Biochemist: The target is a SnoaL-like domain-containing protein from Actinomycetes: MTAATREVFERYHACWEARDPDRIAELHTADSVFHLHSGQAPVRGRAAVREAAAGMFALVPDLAFTFVSLRTGEDFWVVQWKLTGTSVSGAAVDVDLADFVVVENGAVKEKHSYVDGMAMQAALASPEAAGAETH

The starting binder is a nanobody, numbered sequentially along its chain: QVQLVESGGGLVQPRGSLRLSCAASGFTFSDAIMSWYRQAPGKEREMVSTIFSEGTVRNYSDSVKGRFTISRDNAKNTVYLHMNSLKPEDTAVYYCNANSDYINPWGQGTQVTVSS

Predicted starting complex, target first:
């Protein structure tokens, strides 16, 4: 089962590398939960997952994942990334990210992304808001 | 028992090419995510490239994109780094790393030196 879980992880992440929100949502269960733990509420269901992923790509068009490590269980994985990019507001994204993902029948049932919330919120803020706050 | 052995390093001129190899043993290579790292003197070790176990995902650091290509041959338990358009800044010891279940072994490294 851990080899099967790793296969789901690799297939799932390939959709993020392709920046394909429809393919990402397709690999979630119908009632899936996606929660970015950066002060945001969880989203539920494939349509909401698709919109959340599309939103992230729209805000950080060059979003990139640098692999650090993967641990797999029978029905979950934990992956560590360095997440980088430049937001449309011009702010640098350069944060550590860990995903805890629960798998059900070969699909993502739950995805919990843990990130340095202050750094992520600062990177996603508008350039004018970030610049104005420095005075 | 678990081993990663790098080879193919050496002295090369700028704009030259090298192919690094990393031969693996003692674990299920086809299940592993394989990475190349490098470390120049006085600098922290940095990721160069990663290839997932099925080869569907390949990541590159910005400094090597377009110049380096990672590949793997699961039948030979070997990962490769094809390095083209080499620059003096690429001078470093290159390390192979695997991520496989509960083990994350490192190789001993192979020296790449780019000089005029």
């Amino acid at each position: 089962m851990t080899a099967a879980t790793r296969e789901v992880f690799e297939r799932y992440h390939a959709c993020w590398e392709a920046r394909d929100p429809d393919r990402i949502a397709e690999l979630h269960t119908a009632d899936s939960v996606f929660h970015l733990h950066s002060g945001q509420a969880p989203v539920r269901g494939r349509a909401a997952v698709r919109e959340a992923a599309a939103g992230m790509f729209a805000l950080v068009p060059d979003l990139a994942f640098t692999f650090v490590s993967l641990r797999t269980g029978e029905d979950f994985w934990v992956v560590q990334w360095k997440l980088t990019g430049t937001s449309v507001s011009g702010a640098a994204v350069d944060v550590d990210l860990a995903d805890f993902v629960v798998v059900e029948n070969g699909a993502v049932k739950e995805k919990h992304s843990y990130v340095d919330g202050m750094a992520m919120q600062a990177a996603l803020a508008s350039p004018e808001a970030a610049g104005a706050e420095t005075h | 028992q678990v081993q990663l052995v790098e080879s193919g390093g050496g002295l090369v001129q700028p704009r030259g090419s090298l192919r690094l190899s990393c031969a693996a043993s003692g674990f299920t290579f086809s299940d592993a995510i394989m990475s190349w790292y490098r470390q120049a003197p006085g600098k922290e070790r940095e990721m160069v490239s990663t290839i997932f176990s099925e080869g569907t995902v390949r990541n590159y650091s910005d400094s090597v994109k377009g110049r380096f290509t990672i590949s793997r041959d699961n039948a030979k338990n070997t990962v490769y780094l094809h390095m083209n358009s080499l620059k003096p800044e690429d001078t470093a010891v290159y390390y192979c790393n695997a991520n496989s279940d509960y083990i994350n072994p490192w190789g001993q490294g192979t020296q790449v030196t780019v000089s005029s």

Where does it sit?

Structural biologist: Across a helix bearing target Arg6, Phe9, Glu10, His13 and Glu17, and strands bearing target Phe65 through Thr72 and Trp81. All structures and binding effects here are computed, not measured.

Biochemist: Each trial mutates the parent, the best binder so far, and I'll name the target residues each position touches. First come Glu54Ser, Arg58Thr and Tyr102Asp. In CDR2, Glu54's backbone hydrogen-bonds to Glu10 and Arg58 has no steady contact; Tyr102 in CDR3 rests against Arg71. Do they impair binding?

Structural biologist: Yes, predicted binding is impaired. Ser54 keeps the backbone bond, but Asp102 leaves Arg71 and binder Phe52 loses target His13. Reduced packing may be responsible.

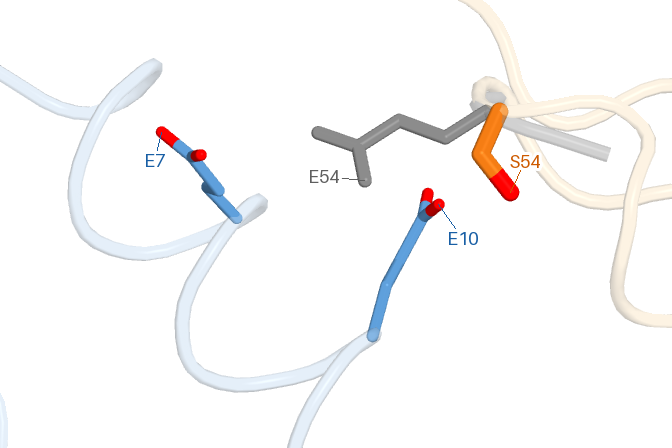
Glu54Ser near target Glu7 and Glu10, with the old side chain gray, the new one orange and target residues blue. In every panel, a dashed line is a polar contact in that particular model; a bond that most other predictions lack is treated as absent in the text.

Biochemist: Ile33Asp changes a CDR1 residue lying against Phe67. Tighter or looser than the parent?

Structural biologist: Far looser, by prediction, with no reliable pose. Burying a carboxylate against an aromatic ring is probably costly.

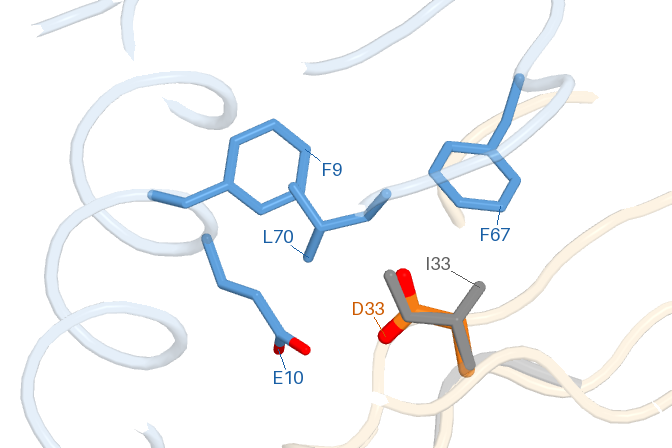
Ile33Asp overlaid on the parent's pose, with target Phe9, Glu10, Phe67 and Leu70.

Biochemist: Consider Phe52Trp, Asn59Ala and Asp101Tyr. In CDR2, Phe52 nestles among Phe9, Glu10, His13, Phe67 and Trp81, and Asn59 hydrogen-bonds to Glu17. Asp101 in CDR3 grazes Thr2, Leu70 and Arg71. What is the consequence?

Structural biologist: Predicted binding becomes much weaker, and the placement uncertain. Tryptophan may overfill that pocket, though any of the three could contribute.

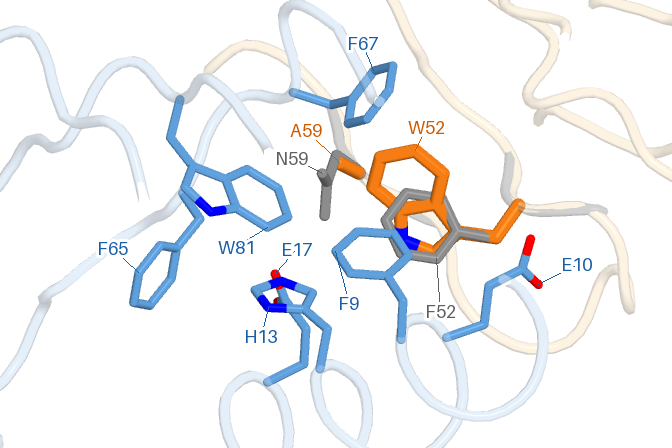
Phe52Trp and Asn59Ala overlaid on the parent's pose, with target Phe9, His13, Glu17 and Phe67.

Biochemist: Ile33Met and Phe52Ile alter two residues touching Phe67. Suppose I say recognition suffers. True?

Structural biologist: True, it is predicted to suffer badly, leaving no convincing pose. Both stay hydrophobic, so shape probably matters too.

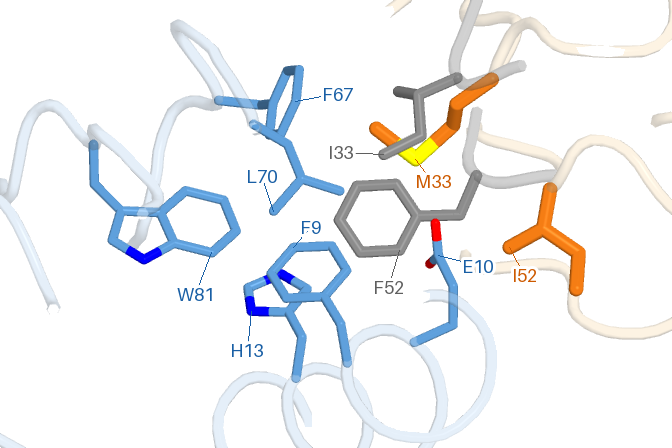
Phe52Ile and Ile33Met near target Phe9, His13, Phe67 and Trp81.

Biochemist: Thr50Gln changes another CDR2 contact with Phe67, alongside Phe52Tyr in the pocket. Is that a gain of binding?

Structural biologist: No, a large predicted loss, without a settled pose. A longer amide and an added hydroxyl may both fit this greasy patch poorly.

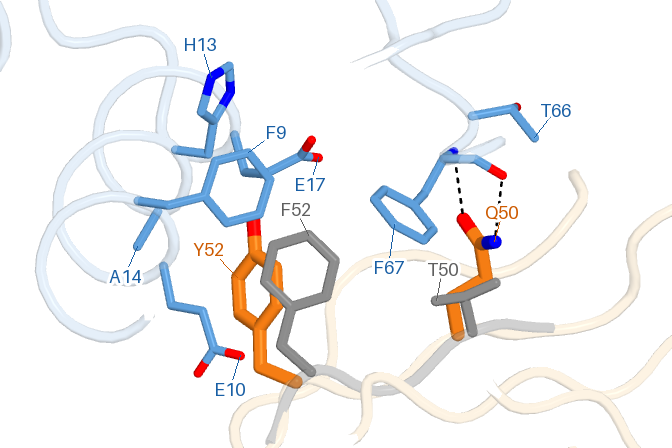
Phe52Tyr and Thr50Gln near target Phe9, His13 and Phe67.

Biochemist: Glu54His and Asn59Trp replace the residues bonded to Glu10 and Glu17, respectively. Is binding preserved?

Structural biologist: No, the prediction drops sharply. His54 retains the backbone bond, Trp59 trades Glu17 for Thr66, and binder Tyr102 loses target Arg71. CDR3 gains hydrogen bonds, so the contacts don't readily explain the drop.

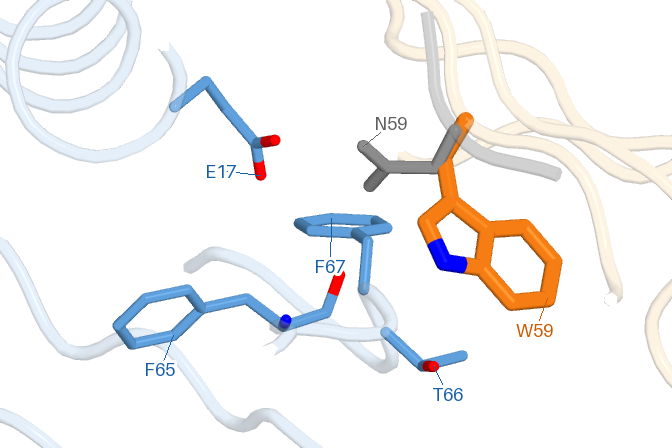
Asn59Trp near target Glu17, Phe65, Thr66 and Phe67.

Biochemist: Take Ser53Val and Asn99Arg. Ser53 in CDR2 bonds to Glu10 through backbone and side chain. Asn99 in CDR3 lies against Phe67 and Leu70, hydrogen-bonding to Leu70's backbone. Is binding impaired?

Structural biologist: Yes, severely in the prediction, and no dependable pose emerges. Arginine may be too long for that bond to the strand, and branched valine may crowd the helix.

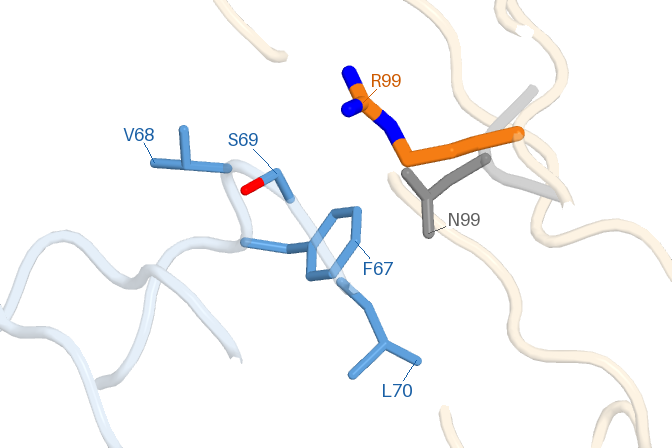
Asn99Arg beside target Phe67, Val68, Ser69 and Leu70.

Biochemist: Ser53Glu and Asn99Tyr revisit those contacts with Glu10 and Leu70, while Asp101Trp changes the residue skimming Arg71. Tighter or looser?

Structural biologist: Much looser, as modelled, with no trustworthy placement. Glu53 could repel target Glu10, and the large rings could obstruct CDR3's approach.

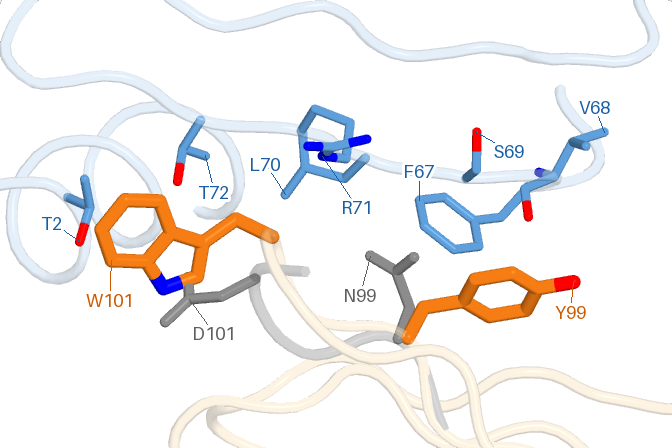
Asp101Trp and Asn99Tyr overlaid on the parent's pose, with target Phe67, Leu70 and Arg71.

Biochemist: What follows from Ile33Val, on Phe67, together with Phe52Leu in the pocket beside it?

Structural biologist: Computed binding weakens greatly, and the pose is unresolved. Two smaller side chains may leave the patch underfilled.

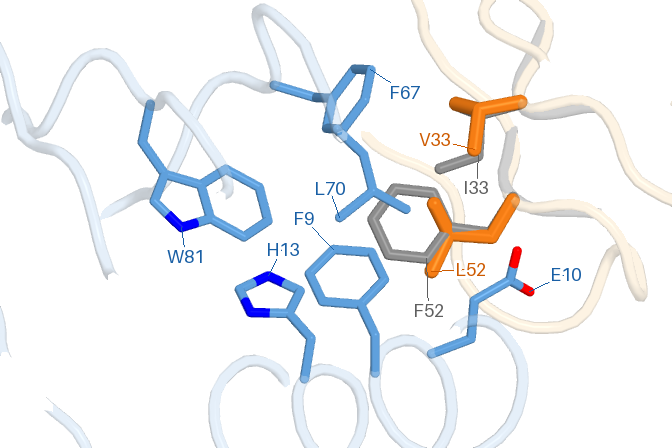
Phe52Leu and Ile33Val overlaid on the parent's pose, with target Phe9, His13 and Phe67.

Biochemist: Asn59Thr alone changes the residue hydrogen-bonded to Glu17. Recognition suffers, true?

Structural biologist: Not true; predicted recognition improves, making this the parent. Thr59 only brushes Glu17, so that bond appears dispensable. Target Arg71 loses binder Tyr102 but gains a bond to binder Asp101's backbone. The cause of the improvement is unclear.

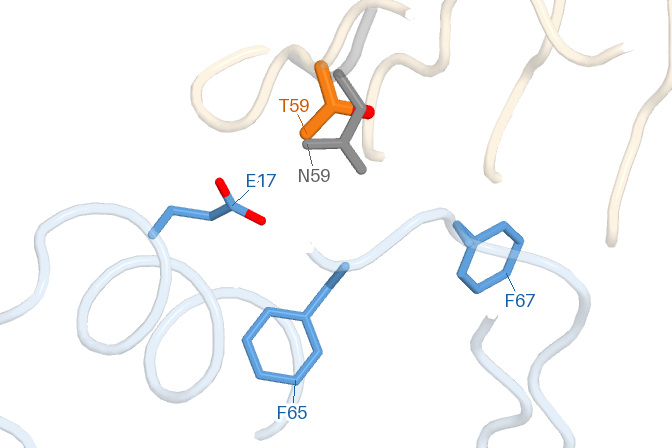
Asn59Thr near target Glu17, Phe65 and Phe67.

Biochemist: Ser53Ala removes the hydroxyl bonded to Glu10, and Asn104Ile changes a CDR3 residue just reaching Arg71. Is this a gain?

Structural biologist: Yes, a predicted gain, and both carry forward. Ala53 keeps the backbone bond and packs against Arg6, while binder Glu54 forms a salt bridge with target Arg6. Ile104 has no steady contact, and Asp101's backbone bond goes. A closer fit to the helix may explain it, though neither mutation is isolated.

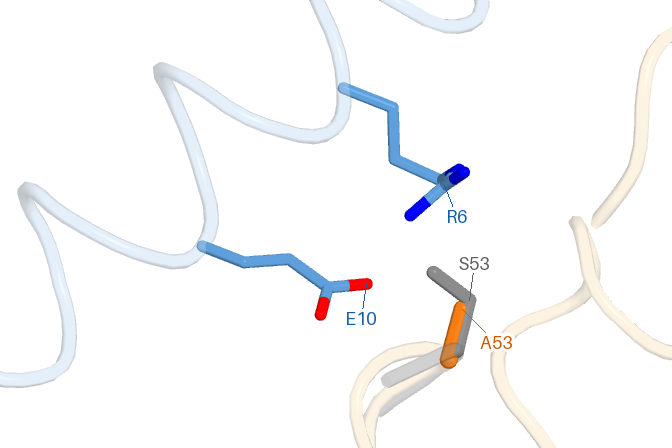
Ser53Ala beside target Arg6 and Glu10.

Biochemist: Now Ser35Asp, Phe52Ile and Asn99Ser. Ser35 in CDR1 grazes Phe67; Phe52 contacts Phe9, Glu10 and His13; Asn99 lies along Phe67, Ser69 and Leu70, bonded to the last. Is binding preserved?

Structural biologist: No, it is predicted to fall steeply, with no credible pose. Charge near Phe67, the missing ring and serine's shorter reach are all plausible causes.

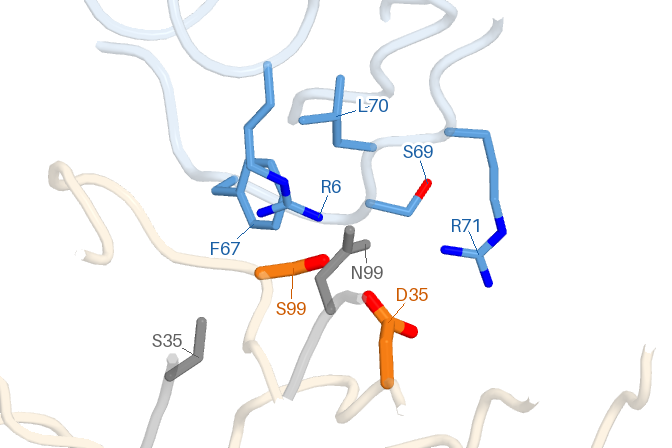
Asn99Ser and Ser35Asp near target Phe67, Ser69 and Leu70.

Biochemist: Ile33Tyr and Ala53Trp enlarge residues touching Phe9 and Phe67, and Arg6 and Glu10, respectively. Do they impair binding?

Structural biologist: Yes, heavily, according to the prediction. Tyr33 bonds to Leu70's backbone and Trp53 spans helix and strand, but the binder shifts. Its Phe52 loses His13 and its Glu54 loses the Arg6 bridge. The bulk probably displaces a better arrangement.

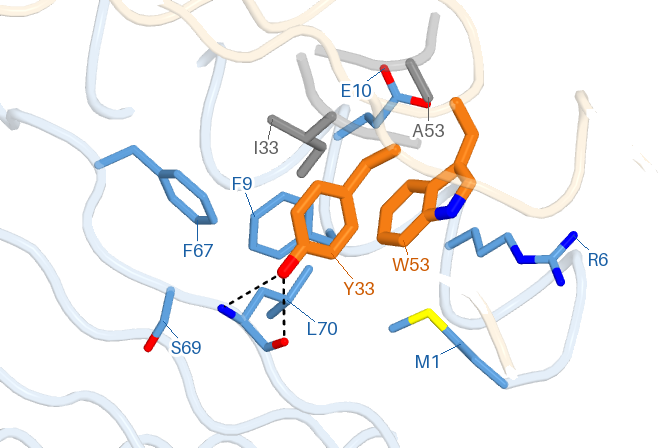
Ala53Trp and Ile33Tyr near target Arg6, Phe9, Phe67 and Leu70.

Biochemist: Consider Asp31Gln, Thr59His and Asp101Ser. Asp31 in CDR1 makes a salt bridge and backbone bond to Arg6. Thr59 skims Glu17 and Phe65; Asp101 skims Met1, Thr2 and Arg71. Tighter or looser?

Structural biologist: Looser, in the model. His59 bonds to Glu17 and the backbone of Phe65 and Phe67, but Gln31 offers Arg6 only hydrogen bonds, and Ser101 loses touch. The lost charge pair may outweigh the additions.

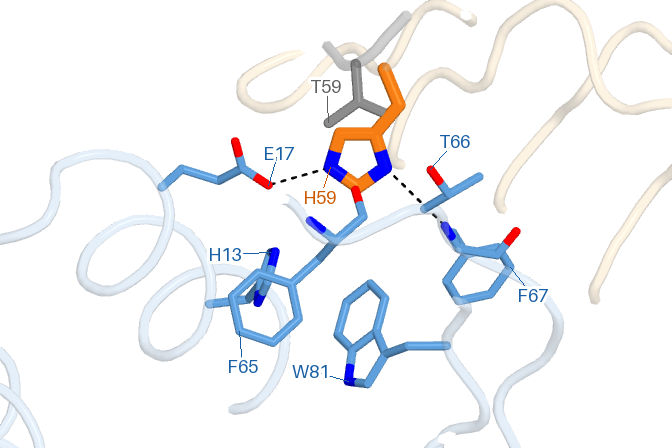
Thr59His near target Glu17, Phe65, Phe67 and Trp81.

Biochemist: Ser30Lys changes a CDR1 residue at the fringe of Arg6, and Asn99Gln lengthens the amide bonded to Leu70. What happens?

Structural biologist: Predicted binding becomes far weaker. Gln99 keeps only Phe67, Lys30 has no steady partner, and binder Glu54's bridge to target Arg6 disappears. The extra methylene may misplace the amide, and lysine may repel Arg6.

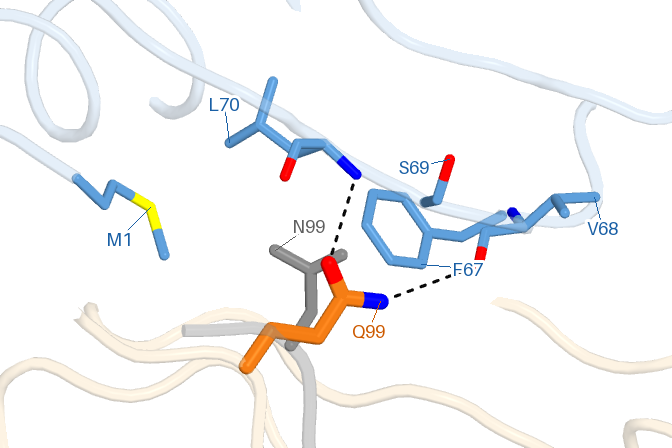
Asn99Gln beside target Phe67, Ser69 and Leu70.

Biochemist: Take Ile33Leu, Asp101Asn and Ile103Pro. Ile33 touches Phe9 and Phe67, Asp101 lightly meets Met1, Thr2 and Arg71, and Ile103 in CDR3 has no steady contact. Recognition suffers, true?

Structural biologist: Not true; it is predicted to improve, and all three stay. Leu33 packs against Arg6 and Phe67, while Asn101 rests on Arg71 and bonds to Thr72's backbone. Binder Glu54 loses its salt bridge. Pro103 makes no steady contact but might stiffen the loop; credit can't be divided.

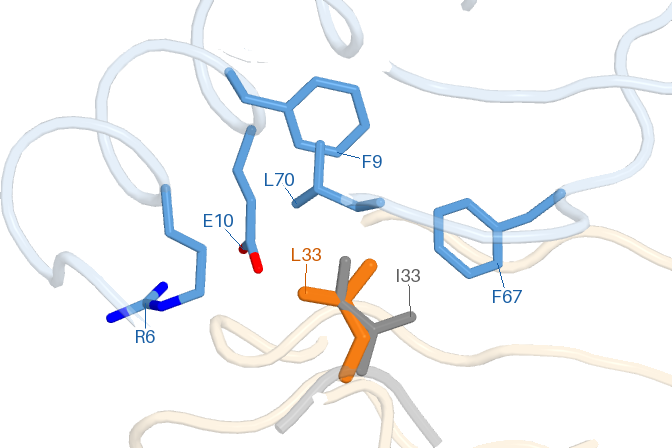
Ile33Leu near target Arg6, Phe9 and Phe67.

Biochemist: Which design is best overall?

Structural biologist: That one, with a confident interface and predicted binding far better than the start. It carries Ile33Leu, Ser53Ala, Asn59Thr, Asp101Asn, Ile103Pro and Asn104Ile: QVQLVESGGGLVQPRGSLRLSCAASGFTFSDALMSWYRQAPGKEREMVSTIFAEGTVRTYSDSVKGRFTISRDNAKNTVYLHMNSLKPEDTAVYYCNANSNYPIPWGQGTQVTVSS

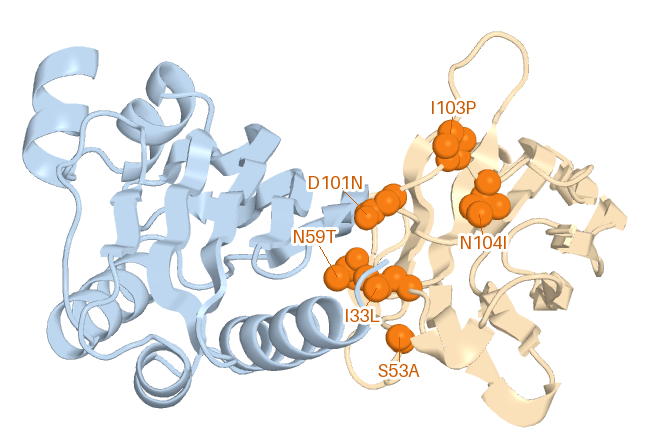
The final complex, with the target pale blue, the binder pale orange and side chains differing from the start as orange spheres.

Biochemist: What does this target want from a binder?

Structural biologist: Against the helix, the predictions favor binder Phe52 on target Phe9, Glu10 and His13, and binder Asp31 paired with target Arg6. They favor a small residue at 53, with the backbone at 53 and 54 bonding to target Glu10.

Along the strand, they favor covering target Phe67 with binder Leu33, Met47 and Thr50. Compact polar side chains then meet the target's backbone: Thr59 at Phe67, Asn99 at Leu70 and Asn101 at Thr72.

They disfavor aspartate at 33 and, less certainly, bulk at 53 or replacing Phe52 or Asn99, since those mutations always come with others. Extra contacts alone do not ensure better predicted binding.